A glutamate on a loop of the target, a CheW-like domain-containing protein from unclassified Candidatus Omnitrophota, sits among aromatic rings and serines of the starting nanobody. Beside it runs a target strand that pairs with the nanobody's third binding loop, CDR3. Every structure and every change in binding described here comes from computation, not from experiment.

Target sequence: MSTDTDQKAEDRASAQDLALKDIEGSVILIQGVFKPAVFNLLPKGNGNEVFVMEGRPSLESANTTCQELLGRKIRPTLIADNMAGFLFYKRLVKEVWLSYQMADEQGALCQIGGLILGVLGKRHHVPVKLYPSSEESKLMGKQRDIFYFQGVKVAPANIKGYVPLMEWLPREYITEIHA

Starting nanobody: EVQLVESGGGVVQPGGSLRLSCAASGFTYSDYSMHWVRQAPGKGPEWVSSIFYSGWATLYADSVKGRFTISRDNSKNTLYLQMNSLRPEDTALYYCARTPRIFYYLGRLKGYFDYSSQGTLVTVSS

That glutamate is E105, with residues numbered sequentially along each chain rather than by an antibody scheme. Each round makes replacements in the parent, the best design so far, and is compared with it.

## Round 1: Y53N

Binder Y53, in CDR2, rests against target E105 and hydrogen-bonds to it through its backbone. What does Y53N do?

The modelled interaction gets stronger, and N53 is kept. Asparagine preserves both contacts, while binder S54 adds a backbone hydrogen bond to E105 and binder F52 meets target A103. The smaller side chain may let the loop settle around the glutamate.

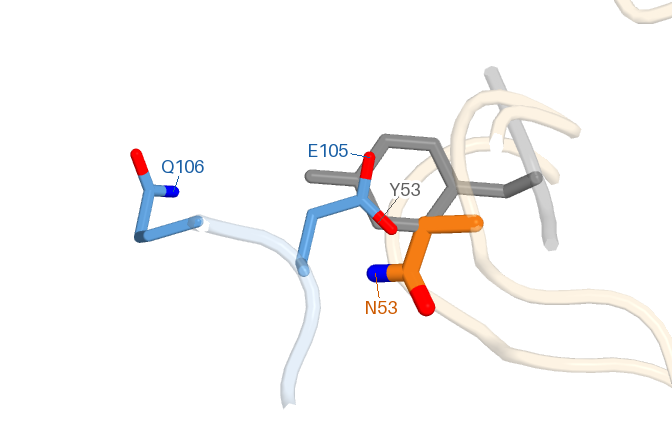
Y53N beside target E105 and Q106, with the old side chain gray, the new one orange and target residues blue. These views use one predicted model apiece and draw its polar contacts as dashes; the text counts only contacts that most of the models share.

## Round 2: Y104I/L106A

In CDR3, Y104 touches target Y100 and A179, and L106 touches target Q101, E135 and E136. Their backbones bond to target A103, Q101 and K35. How does Y104I/L106A fare?

It comes out ahead in the prediction and becomes the parent. The backbone bonds survive, and I104 lies against target Y100 and A103. A106 gives up the leucine's packing, and binder F52 and F103 lose contact with target A103 and M102, respectively. Isoleucine's preference for strands may help, but this round cannot separate the replacements.

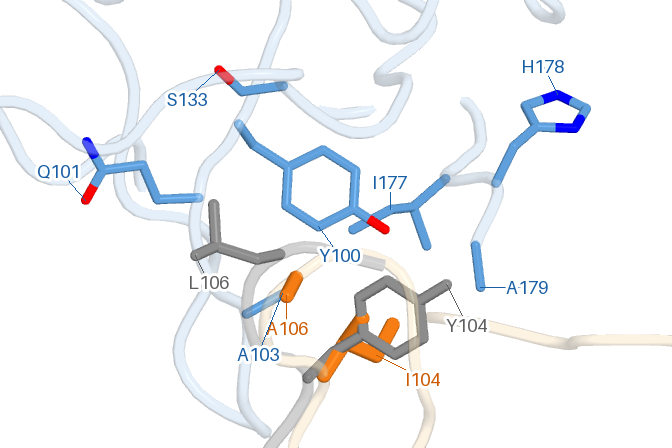
Y104I/L106A with nearby target residues, including Y100, Q101, A103 and A179.

## Round 3: F52K/W56E

Binder F52 leans on target D104 and E105. Binder W56 hydrogen-bonds to their backbone and nestles among target E105, G107, R171, I174 and I177. What happens when F52K/W56E trades both rings for charges?

The predicted loss is large, and the parent stays. No reliable bound arrangement emerges, so new contacts cannot be read. Losing aromatic packing and burying charges probably both cost something, though neither replacement can be singled out.

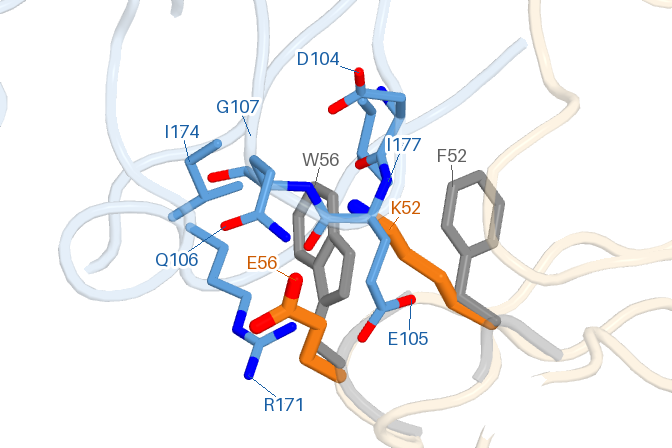
F52K/W56E laid onto the parent's pose, near target D104, E105, R171, I174 and I177.

## Round 4: I104L/Y105F

Binder I104 contacts target Y100 and A103, while binder Y105 touches target M102 and E136, hydrogen-bonding to the latter. Does I104L/Y105F shift the balance?

The prediction is about level, so neither is adopted. L104 retains the isoleucine's contacts and also reaches target I177. F105 still rests on E136 but lacks the hydrogen bond and the M102 contact. The hydroxyl may be dispensable, or the replacements may offset each other.

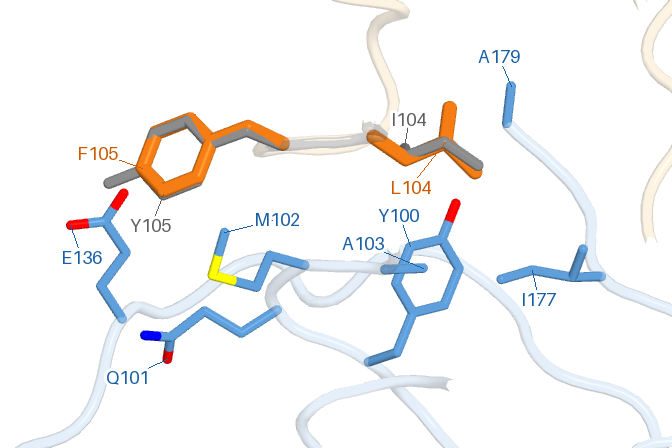
I104L/Y105F with target residues including Y100, M102, A103, E136 and I177.

## Round 5: S54R

Binder S54 hydrogen-bonds to both E105 and R171 of the target. How does S54R, with its positive charge, compare?

It is predicted to bind far worse, and serine stays. The complex cannot be modelled with confidence. Although arginine could in principle pair with E105, it is probably too long for this spot and would bring like charge close to R171.

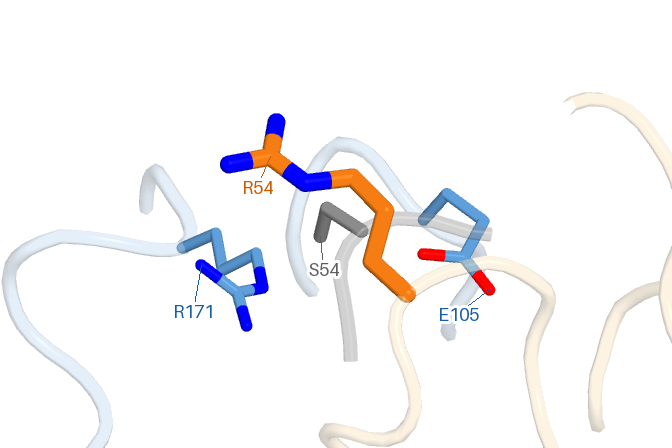
S54R with target E105 and R171.

## Round 6: A106L

Binder A106 holds target K35 and Q101 through backbone hydrogen bonds alone. What comes of returning to leucine with A106L?

The result is a predicted gain, which is carried forward. L106 keeps those bonds and adds packing against target Q101 and E135, and binder F103 regains target M102. Leucine likely covers the carbon portions of these polar side chains. The new parent differs from the round 1 design only by Y104I, so that replacement accounts for the gain in round 2.

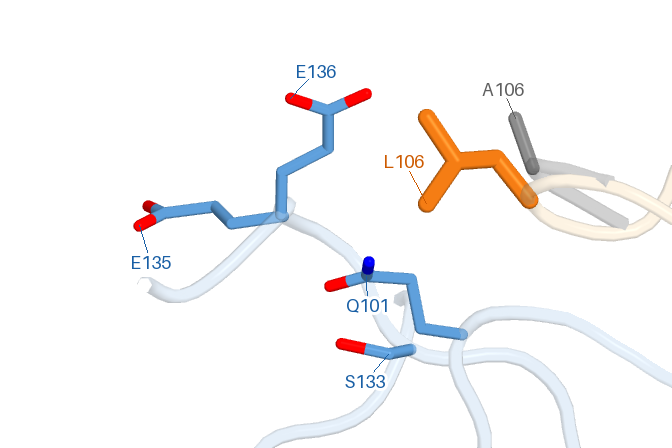
A106L beside target Q101, S133, E135 and E136.

## Round 7: T58V

Binder T58 only grazes target I177. Does T58V, exchanging a hydroxyl for a methyl group, matter?

Expected affinity is essentially unchanged, and the parent keeps threonine. Valine makes the same glancing contact, which suggests this position is too peripheral for the exchange to count.

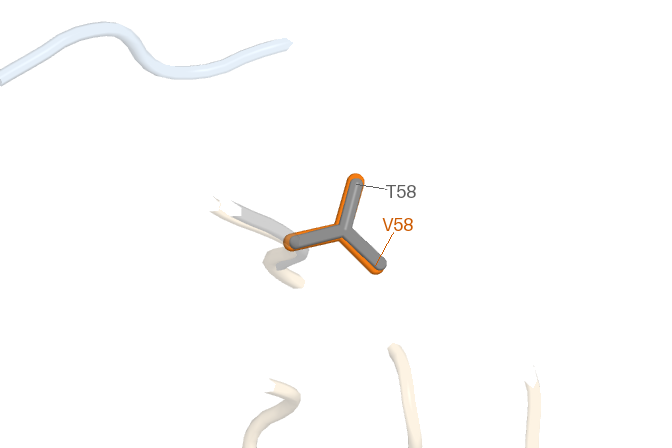
T58V, with no target residue close enough to be drawn.

## Round 8: F103I

The ring of binder F103 lies on target M102 and D104. What is the effect of F103I?

The two designs come out roughly even in the prediction, and F103 remains. Isoleucine merely brushes target A103 and D104, so the ring's packing appears to contribute little. A visible contact need not be an important one.

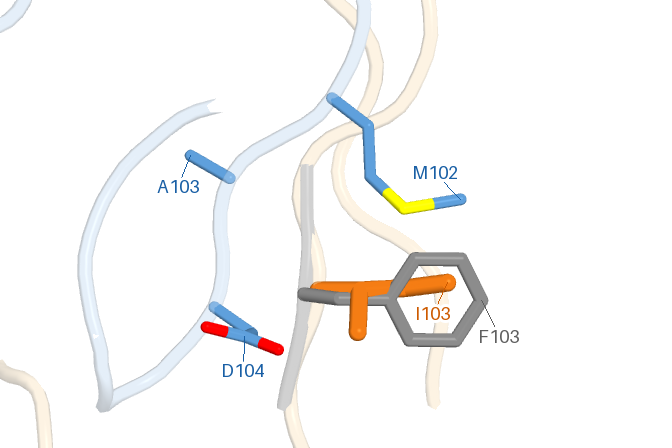
F103I near target M102, A103 and D104.

## Round 9: L106H/G107W

Binder L106 bonds through its backbone to target K35 and Q101 and touches Q101 and E135. Its neighbor G107 skims target K35, P132 and A179. Where does L106H/G107W land?

It comes out behind in the prediction and is dropped. H106 hydrogen-bonds to target E136 but loses the backbone bonds, and W107 finds no lasting partner. The nanobody shifts, gaining contacts with target A103, I177 and A179 while binder F52 and W56 lose part of their hold on the E105 loop. Either replacement could be what dislodges CDR3.

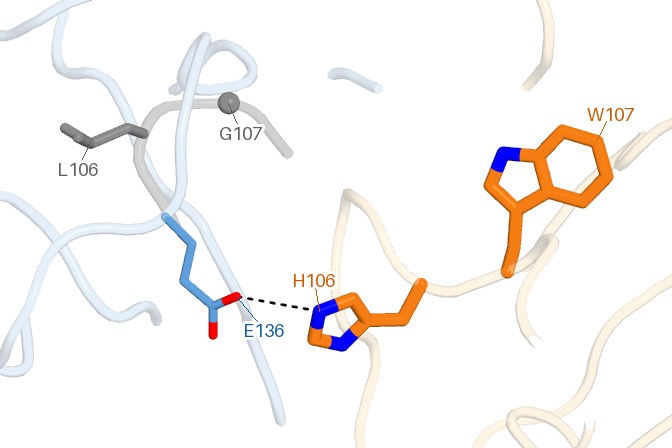
L106H/G107W near target E136, with the old binder laid onto the new pose.

## Round 10: I102F

Binder I102 makes only faint contact with target D104. What does the aromatic ring of I102F change?

This replacement is expected to enhance affinity, and it joins the parent. F102 is just as loosely associated with D104, however, so the contacts do not explain the result.

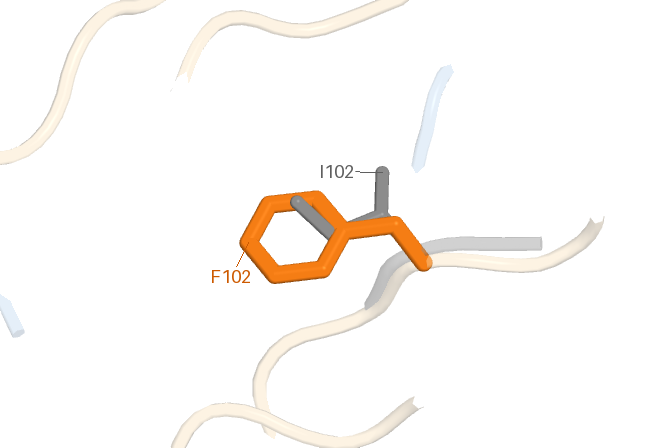
I102F, with no target residue near enough to appear.

## Round 11: W56D

Binder W56 spans the target's E105 loop, R171, I174 and I177. How does W56D, placing an acid near that arginine, perform?

The modelled interaction gets much weaker, and tryptophan is retained. No trustworthy pose is found. Aspartate can neither cover the same surface nor donate the ring's hydrogen bond to the target backbone, and target D104 and E105 probably repel it.

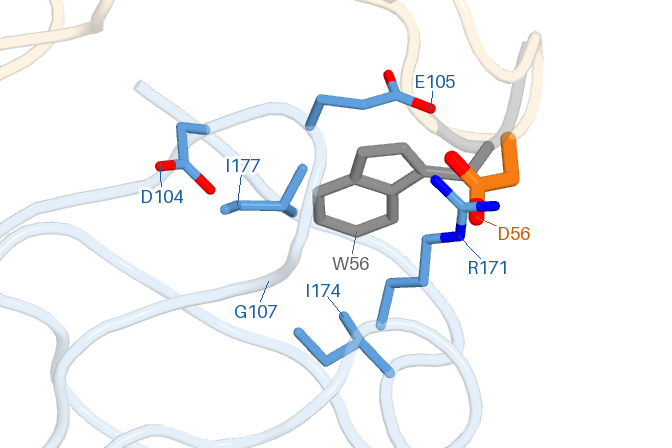
W56D laid onto the parent's pose, among target D104, E105, G107, R171, I174 and I177.

## Round 12: F52Y

Binder F52 sits against target D104 and E105. What follows when F52Y adds a hydroxyl?

A large predicted loss follows, leaving the parent as it is. The nanobody's placement becomes uncertain. A plausible reading is that the ring fits tightly, with no room or suitable partner for a hydroxyl at its tip.

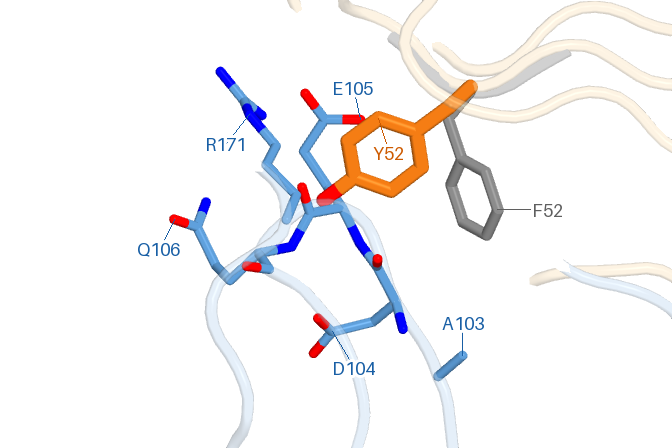
F52Y laid onto the parent's pose, near target A103, D104, E105, Q106 and R171.

## Round 13: S54K/I104Y

Binder S54 links target E105 and R171, while binder I104 touches target Y100, A103 and A179. What does S54K/I104Y bring?

The pair is expected to reduce affinity sharply and is set aside, with no dependable model of its contacts. Lysine may repeat arginine's problems of length and charge at position 54, and tyrosine undoes an earlier gain, but their shares are unknown.

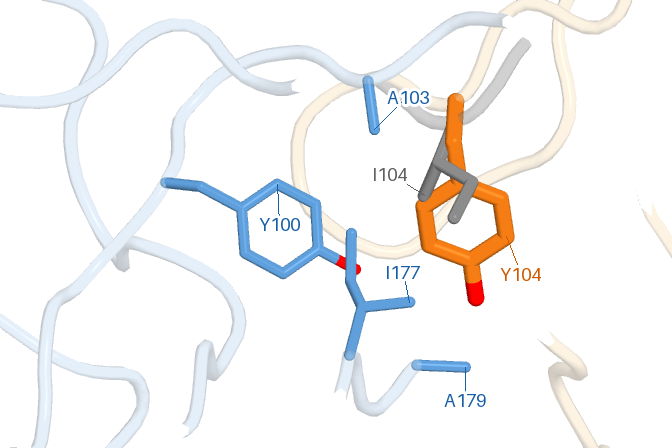
The I104Y replacement with target Y100, A103, I177 and A179.

## Round 14: Y105T

Binder Y105 rests on target M102 and hydrogen-bonds to target E136. How does Y105T, with a hydroxyl on a shorter side chain, compare?

It is predicted to bind worse, so tyrosine stays. T105 hardly reaches target Q101 and M102, and the packing of binder L106 moves from target Q101 to E136. Since phenylalanine is tolerated in round 4, the ring seems to matter more than the hydroxyl.

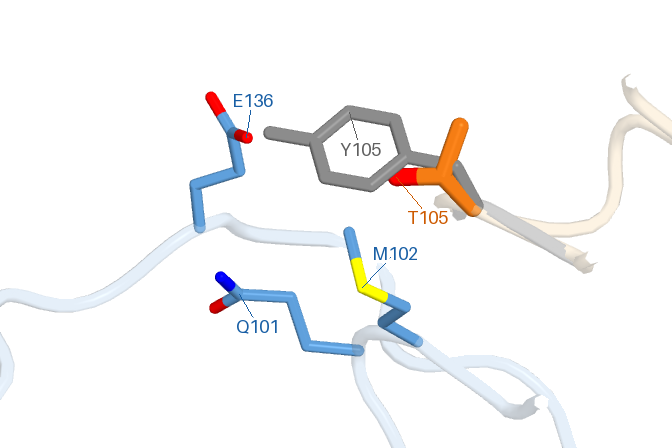
Y105T beside target Q101, M102 and E136.

## Round 15: F103W

Binder F103 covers part of target M102 and D104. Does the larger ring of F103W make a difference?

Predicted binding holds about steady, and the parent is unchanged. Tryptophan touches the same residues. Together with round 8, this suggests a position that accepts hydrophobic side chains of varied size.

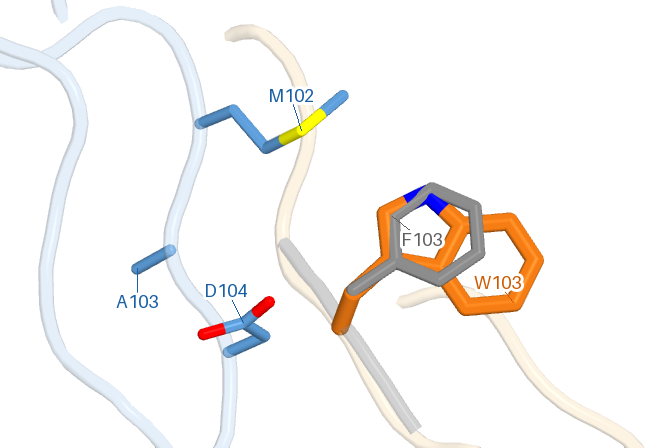
F103W near target M102, A103 and D104.

## Round 16: A57S/L106R

Binder A57 lightly touches target I177, and binder L106 lies against target Q101 and E135, near E136. What is the outcome of A57S/L106R?

It comes out far behind in the prediction and is not kept. S57 still only grazes I177. R106 preserves the backbone bonds to target K35 and Q101, hydrogen-bonds to the backbone of target S134 and forms a salt bridge with E136. These polar contacts may not repay the lost leucine packing and the cost of stripping water from arginine, though A57S could also contribute.

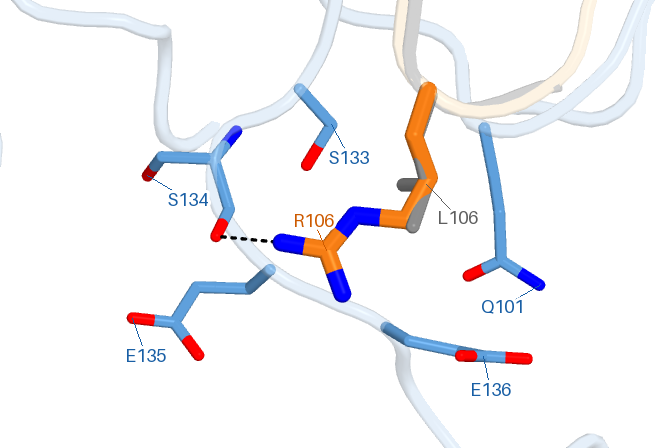
The L106R replacement with target Q101, S133, S134, E135 and E136.

## The resulting design

The best design overall is the one from round 10. It carries Y53N/I102F/Y104I and is predicted to bind far better than the start, with a confidently modelled interface.

Final sequence: EVQLVESGGGVVQPGGSLRLSCAASGFTYSDYSMHWVRQAPGKGPEWVSSIFNSGWATLYADSVKGRFTISRDNSKNTLYLQMNSLRPEDTALYYCARTPRFFIYLGRLKGYFDYSSQGTLVTVSS

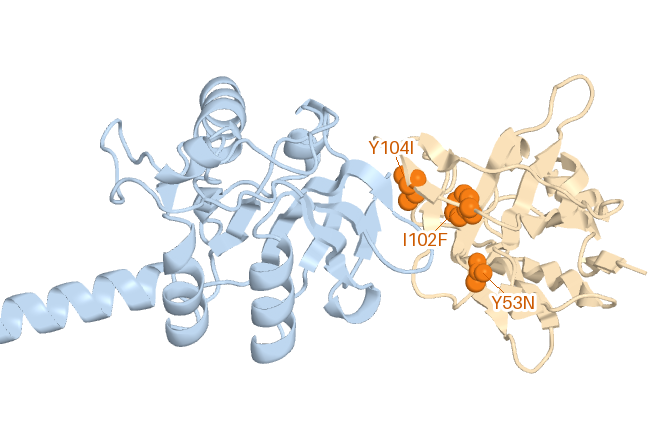
The whole final complex, with the target pale blue, the binder pale orange and side chains that differ from the start as orange spheres.

What does this target want from a binder?

Around target E105, the predictions favor a closely fitted, uncharged CDR2. That means phenylalanine at binder position 52, asparagine over tyrosine at 53, a small serine at 54 to link target E105 and R171, and tryptophan at 56 to bond to the loop's backbone while covering target I174 and I177.

Along the neighboring strand, they favor backbone pairing of binder positions 104 and 106 with target A103 and Q101, supported by an aliphatic side chain at 104, an aromatic ring at 105 and leucine at 106. Phenylalanine is preferred at binder position 102 for reasons that remain unclear, while 58 and 103 tolerate the replacements tried.

The predictions argue against charges at binder positions 54 and 56, even an added hydroxyl at 52, and loss of the ring at 105. They also disfavor the paired changes that put a polar residue at 106, one of which adds bulk at 107. Although the site is rich in acidic residues, the modelled interface rewards close packing and backbone hydrogen bonds over added positive charge.